The target was the addiction module toxin RelE from Coriobacteriaceae, a member of a family of bacterial toxins normally held in check by a partner antitoxin. Its binding site combined an exposed strand with neighbouring helices that carried both hydrophobic and acidic side chains. The binder was a nanobody (VHH).

Target sequence: MHRYEILATRRFEDDLDTALSWRLREVGRSSAARLYSTYLSKLDTLETFPLLGGRVEGSEYRCTAIGGYIAVYSVDEAARVVTLMRLFHMSADWRARLLADEIEDRPN

Starting nanobody: QLQLVESGGGLVQAGGSMRLSCAASGSIFGSQMGWHRQAPGKQRELVAAITVRTTVYDDSVKGRFTISRDNTKNTVYLQMNSLKVEDTAVYYCARYPSASSGSDYWGQGTQVTVSS

Computed backbone of the complex, before any changes:
Amino acid sequence: MHRYEILATRRFEDDLDTALSWRLREVGRSSAARLYSTYLSKLDTLETFPLLGGRVEGSEYRCTAIGGYIAVYSVDEAARVVTLMRLFHMSADWRARLLADEIEDRPN
Amino acid sequence: QLQLVESGGGLVQAGGSMRLSCAASGSIFGSQMGWHRQAPGKQRELVAAITVRTTVYDDSVKGRFTISRDNTKNTVYLQMNSLKVEDTAVYYCARYPSASSGSDYWGQGTQVTVSS
Repeated sequence: MHRYEILATRRFEDDLDTALSWRLREVGRSSAARLYSTYLSKLDTLETFPLLGGRVEGSEYRCTAIGGYIAVYSVDEAARVVTLMRLFHMSADWRARLLADEIEDRPN
Repeated sequence: QLQLVESGGGLVQAGGSMRLSCAASGSIFGSQMGWHRQAPGKQRELVAAITVRTTVYDDSVKGRFTISRDNTKNTVYLQMNSLKVEDTAVYYCARYPSASSGSDYWGQGTQVTVSS
């Protein structure tokens, strides 16, 4: 069994920090700790089964749930690398937010 | 290659305190770091983690343990107060994946034994 390497973009790390900070402030320390533990467990799963997440229509990304959040990631099968791109709250219009980021990065 | 070396473990009586250290062979600036523990016959579990802007703690150590870092010494600490027998475990330091570093790195662990 060949394990994939996991990378986390700076944007993903900021998304995760935002989620953890919100949990600490609005719900409690236990909720933040459970979110972080779930995140670490998902990393272990993605190292072995990177293609289990559903494909995001209109993109090359995949997504998977982490607690009340959706992690958007890409998979490079040749390099055996998973790259965590974004973390959105599950109730947000995250597909629109993801596609809007791509539009704003377009050159003129 | 990054190496993590834990130290500071040992035998302590219940109610006592102990500070664990995790020395890194390279820069830990901006890294997500954590402490995990594994008691005999149990799975390794998260104790505490420190990100760039946030710390998180497992419920079992809430209010008793404090994670901190000193980036100039490339060291992460776990201050453990009000120790209980159930805190007995091997404690591991970890560095989690980032934009510039792939899979997790783990130390060899340090034994903490809390006697009644």

None of these nanobodies was made or assayed; all structures and effects on binding were predicted. Residues are numbered sequentially along each chain, not by an antibody scheme.

In the starting model, the nanobody's CDR3 loop lay along the target strand, with Pro97 against target Ile6 and Leu43. Gln32 of CDR1 hydrogen-bonded to target Tyr36, and Arg53 of CDR2 formed a salt bridge with target Asp17. Each mutant was built from and compared with the working design, the best sequence found up to that point.

## Mutant 1

The combination p.Gln32Asp + p.Val52Lys + p.Arg53Thr + p.Ser101Glu was predicted to be harmful. In CDR2, Lys52 gained a salt bridge with target Asp14, while the shorter Thr53 gave up the one with Asp17. Binder Asp32 kept the hydrogen bond to target Tyr36, and Glu101, like the serine before it, only grazed the strand. These contacts singled out no cause, and the starting sequence was retained.

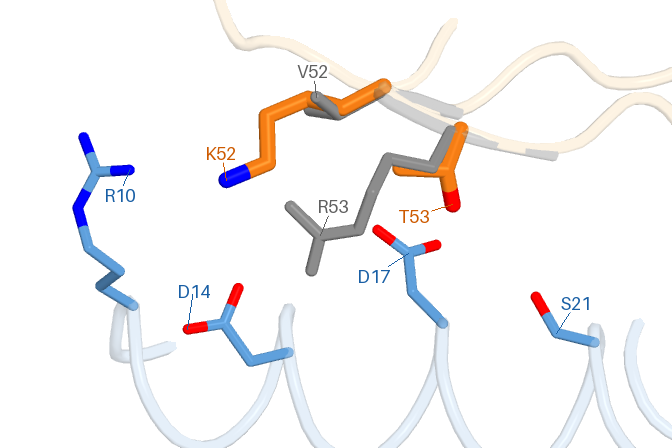
The p.Arg53Thr and p.Val52Lys changes near target Asp14, Asp17 and Ser21, with old side chains in gray, new ones in orange and target residues in blue. Each close-up shows one of several predicted models, with close polar atoms joined by dashes; only those that persist from model to model count as bonds in the text.

## Mutant 2

On its own, p.Val52Lys was predicted to be helpful, and it entered the working design. Valine had brushed target Asp17, and lysine made only glancing contact with Asp14 and Asp17, while binder Thr51 stopped packing against target Tyr36. Direct contacts therefore did not explain the gain. A positive charge near two aspartates may have supplied longer-range attraction.

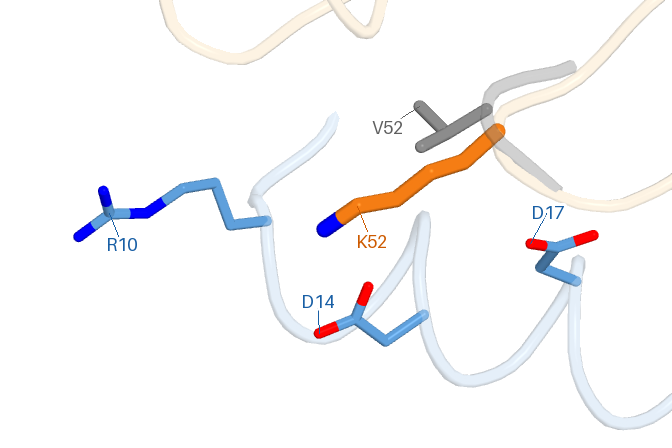
The p.Val52Lys change beside target Arg10, Asp14 and Asp17.

## Mutant 3

Together, p.Arg53Tyr + p.Pro97His + p.Ser98Phe + p.Gly102Ile were predicted to be very harmful. His97 hydrogen-bonded to target Glu13 and Tyr39 but abandoned proline's packing against Ile6, Leu7 and Leu43. Binder positions 98 and 102 lost their backbone hydrogen bonds to target Ala8 and Glu5, respectively, and Tyr53 could not keep the salt bridge. The new polar contacts apparently did not compensate for a looser fit along the strand.

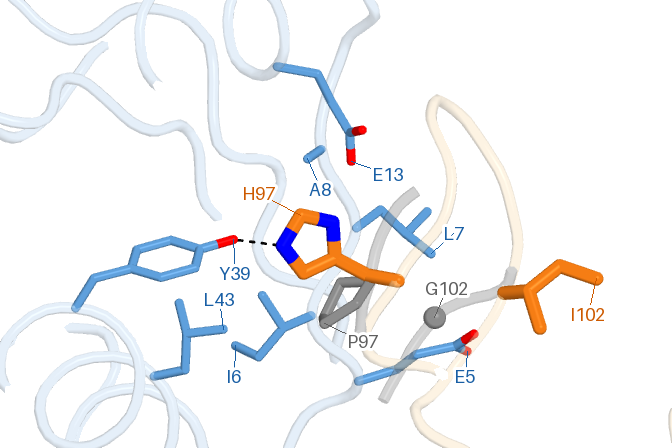
The p.Pro97His and p.Gly102Ile changes with target Glu5 to Ala8, Glu13, Tyr39 and Leu43.

## Mutant 4

The CDR3 change p.Ser103Lys was predicted to be harmless but of no clear benefit, and it was not kept. Lysine preserved serine's backbone hydrogen bond with target Ile6, added packing, and formed salt bridges with Asp44 and Glu47. Such bridges often yield little, and here the cost of desolvating and ordering a flexible side chain may have cancelled the attraction.

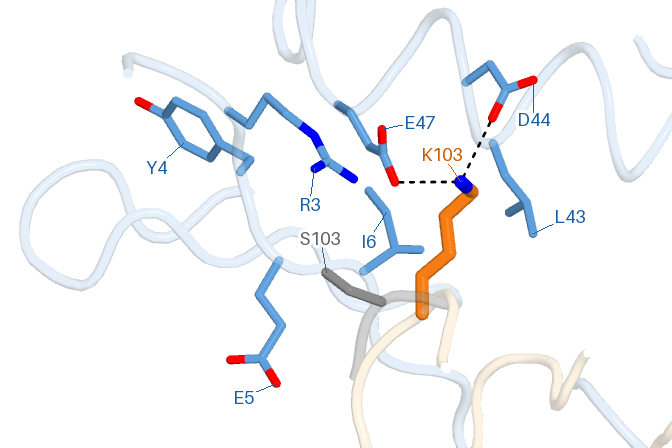
The p.Ser103Lys change among target Ile6, Leu43, Asp44 and Glu47.

## Mutant 5

The set p.Gln32Ser + p.Lys52Arg + p.Pro97Gly + p.Ala99Val was predicted to be strongly harmful. Ser32 lost the hydrogen bond to target Tyr36, Gly97 lost proline's hydrophobic packing, and the unchanged Ser98 lost its backbone bond to target Ala8. Exchanging a rigid ring for flexible glycine may have unsettled the loop. Binder Arg52 bridged to target Asp14 and Asp17 but also approached the like-charged Arg10, while Val99 added contact with target Thr9.

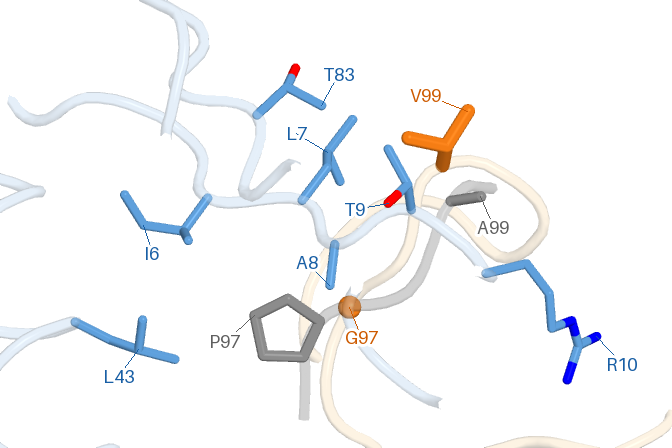
The p.Ala99Val and p.Pro97Gly changes alongside target Ile6 to Arg10 and Leu43.

## Mutant 6

A harmful effect was predicted for p.Gln32Asn + p.Lys52Arg + p.Arg53Thr + p.Ala99Ser. Asn32, one methylene shorter than glutamine, no longer hydrogen-bonded to target Tyr36. Arg52 again paired with both target aspartates while lying close to Arg10. Thr53 held target Asp17 by a hydrogen bond instead of a salt bridge, and Ser99 kept the backbone pairing with target Ala8. The lost tyrosine contact and the charge repulsion were both plausible causes.

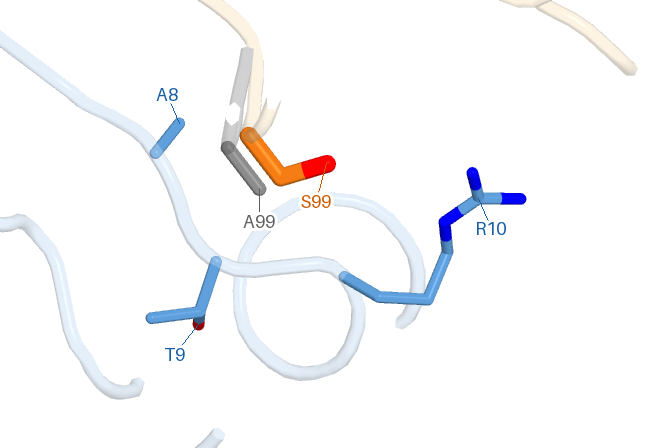
The p.Ala99Ser change next to target Ala8, Thr9 and Arg10.

## Mutant 7

Combining p.Ala49Arg + p.Tyr57His + p.Tyr96Trp + p.Ser101Ala was predicted to be severely harmful. The mutant could not be placed reliably on the target, so its contacts were unknown. Binder Ala49 and Tyr96 had both rested against target Tyr36, and enlarging them together may have crowded that ring. Tyr57 and Ser101 had been only marginal contacts.

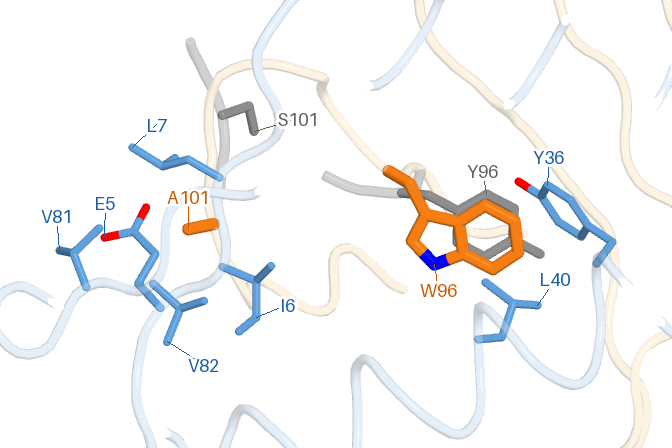
The p.Tyr96Trp and p.Ser101Ala changes, overlaid on the working design's pose, with target Ile6, Leu7, Tyr36 and Leu40.

## Mutant 8

In CDR2, p.Tyr57Val was predicted to be harmless. Both side chains merely skimmed target Ala33, which suggested that the aromatic ring contributed little to the interface. With nothing gained, tyrosine stayed.

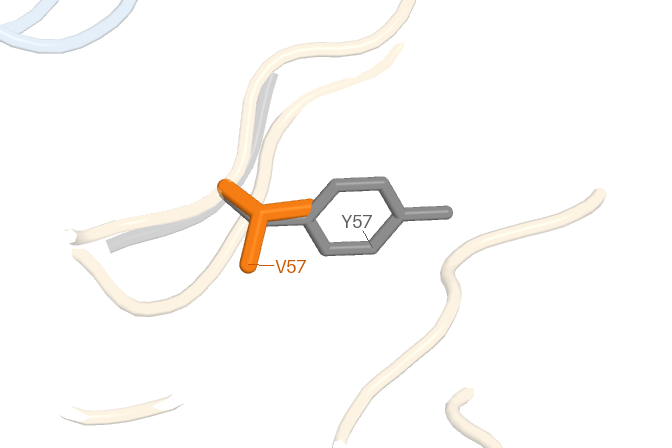
The p.Tyr57Val change, with no target residue near enough to be drawn.

## Mutant 9

The changes p.Tyr57Lys + p.Pro97Phe + p.Ser98Gln + p.Asp104Ser were predicted to be highly harmful. Phe97 packed against target Ile6, Tyr39, Leu43 and Leu84, but its neighbour Gln98 lost the backbone bond to target Ala8. Binder positions 57 and 104 made little contact before or after. One interpretation was that accommodating the large ring disturbed the pairing of loop and strand.

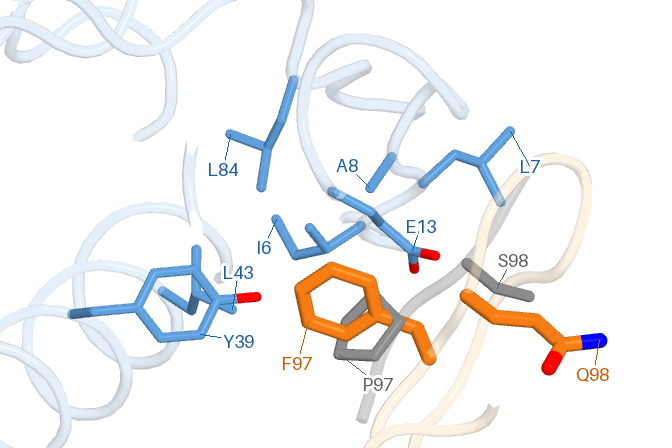
The p.Pro97Phe and p.Ser98Gln changes amid target Ile6, Ala8, Tyr39, Leu43 and Leu84.

## Mutant 10

The single CDR3 change p.Gly102Trp was predicted to be harmful. Glycine had made a backbone hydrogen bond to target Glu5, whereas tryptophan lay only loosely against Glu5, Ile6 and Leu7. Isoleucine had lost the same bond in mutant 3, so the position probably depended on glycine's small size or backbone freedom.

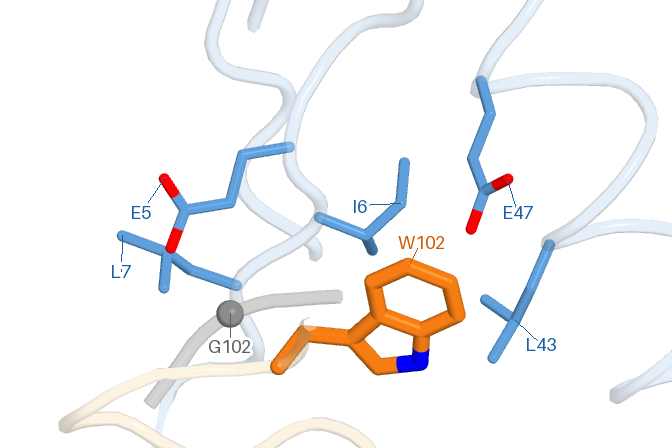
The p.Gly102Trp change beside target Glu5, Ile6 and Leu7.

## Mutant 11

A harmless, essentially neutral effect was predicted for p.Ala49Ile, which was not adopted. Isoleucine packed against target Tyr36 as alanine had, but binder Val56 lost its contact with that ring, and Pro97 exchanged target Leu43 for Ala8. The added bulk seemed to redistribute contacts without improving the fit.

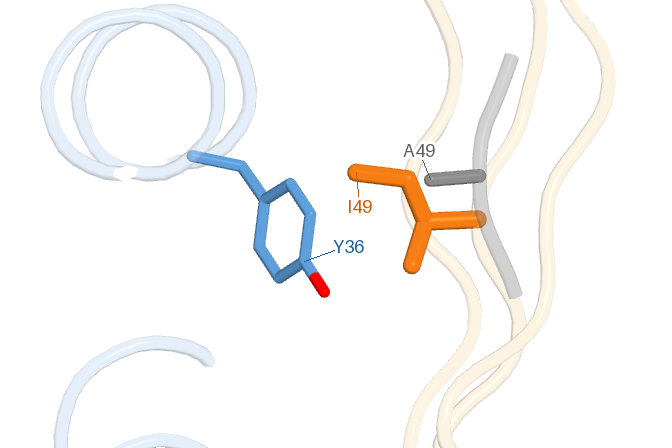
The p.Ala49Ile change next to target Tyr36.

## Mutant 12

The charge reversal p.Arg53Glu was predicted to be harmless, though no improvement, and arginine was retained. Glutamate still lay against target Asp17 but lost both the salt bridge and the backbone hydrogen bond. The contacts did not explain this tolerance, which implied that the arginine's bridge was worth less than it appeared.

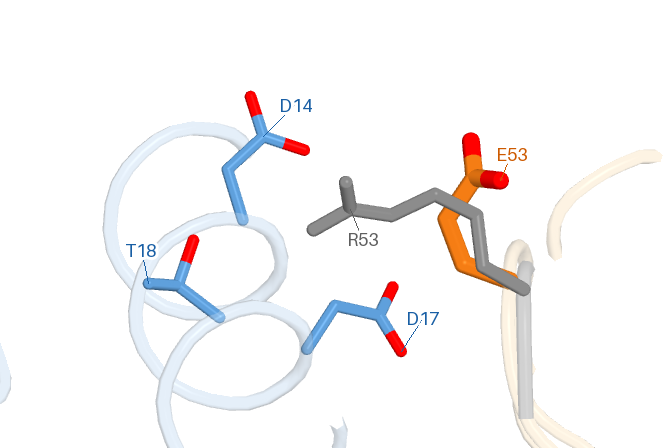
The p.Arg53Glu change near target Asp14, Asp17 and Thr18.

## Mutant 13

For p.Arg53Phe + p.Pro97Ile + p.Ser98Asp + p.Ser103Lys, the predicted effect was very harmful. No trustworthy bound arrangement emerged. Because Lys103 had been tolerated alone and position 53 had accepted a charge reversal, suspicion fell on binder positions 97 and 98, which had provided packing and backbone pairing at the target strand.

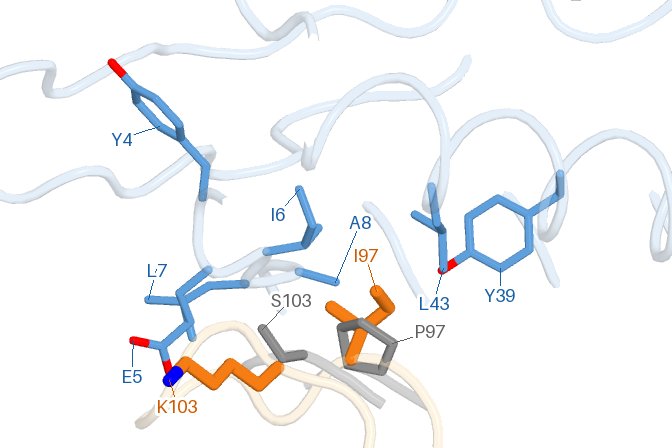
The p.Pro97Ile and p.Ser103Lys changes, overlaid on the working design's pose, with target Tyr4 to Ala8, Tyr39 and Leu43.

## Mutant 14

The change p.Arg53His was predicted to be harmless, with no gain to carry forward. Histidine kept the packing and backbone bond to target Asp17 and replaced the salt bridge with a hydrogen bond. This again suggested that the position did not require a positive charge.

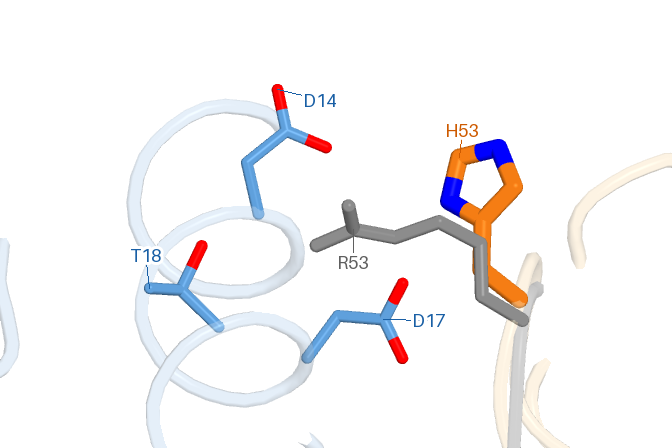
The p.Arg53His change with target Asp14, Asp17 and Thr18.

## Mutant 15

Introducing p.Lys52Leu + p.Thr55Ala + p.Pro97Ala + p.Ser103Tyr was predicted to be severely harmful, and the modelled complex was too uncertain to interpret. The binder had lost both the favourable Lys52 and the proline ring that sat against the target strand. Either could have mattered, as could replacing strand-paired Ser103 or, less probably, peripheral Thr55.

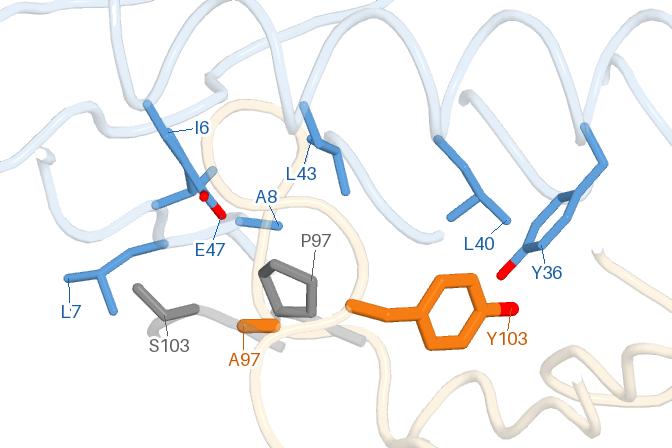
The p.Pro97Ala and p.Ser103Tyr changes, overlaid on the working design's pose, with target Ile6 to Ala8, Leu43 and Glu47.

## Mutant 16

The combination p.Gln32Phe + p.Arg53Thr + p.Ala99Ser + p.Asp104Thr was predicted to be helpful, and all four changes joined the working design. Phe32 traded glutamine's hydrogen bond for packing against target Glu13, Leu16 and Tyr36. Thr53 hydrogen-bonded to target Asp17, and its neighbour Thr54 gained contact with target Leu24. Ser99 preserved the backbone pairing, while Thr104 removed a negative charge near target Glu47.

Mutant 6 had also contained Thr53 and Ser99, so aromatic packing at position 32 and charge removal at 104 were plausible sources of the gain. Neither was tested alone, however, and that mutant also differed at position 52.

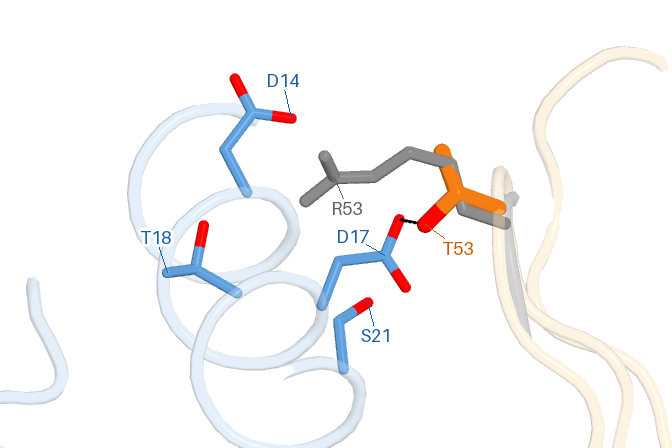
The p.Arg53Thr change beside target Asp14, Asp17, Thr18 and Ser21.

## The resulting design

Mutant 16 was the best design overall and was predicted to be far better than the start, with a confidently modelled interface. It carried p.Gln32Phe + p.Val52Lys + p.Arg53Thr + p.Ala99Ser + p.Asp104Thr.

Final nanobody: QLQLVESGGGLVQAGGSMRLSCAASGSIFGSFMGWHRQAPGKQRELVAAITKTTTVYDDSVKGRFTISRDNTKNTVYLQMNSLKVEDTAVYYCARYPSSSSGSTYWGQGTQVTVSS

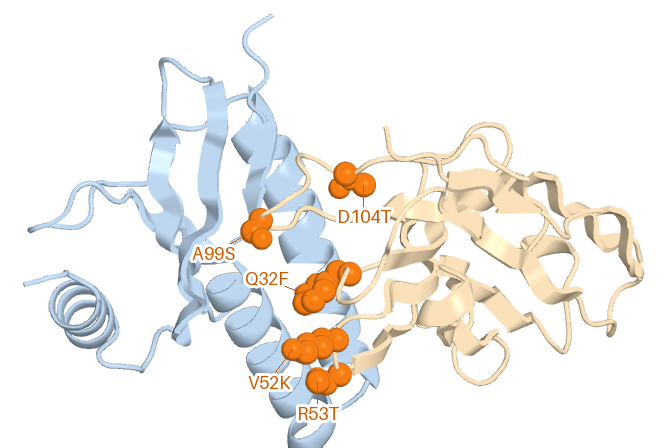
The whole final complex, with the target in pale blue, the nanobody in pale orange and side chains that differ from the start as orange spheres.

The predictions favoured a binder whose CDR3 paired with the target strand through the backbone of positions 98, 99 and 103, with proline at 97 against target Ile6 and Leu43 and glycine at 102. Around target Tyr36, they favoured hydrophobic packing from binder Phe32, Leu46, Ala49, Val56 and Tyr96. Facing target Asp14, Asp17 and Ser21, the preferred CDR2 offered lysine at 52 and hydrogen-bonding threonines at 51, 53 and 54, although position 53 tolerated varied chemistry.

The predictions argued against bulk at binder position 102 and, less directly, against enlarging 49 and 96 together or replacing Ser98 or Pro97. Every mutant lacking that proline fared far worse, though each carried other changes. Extra salt bridges brought no dependable predicted benefit, and designs that kept the strand pairing and its hydrophobic support fared best.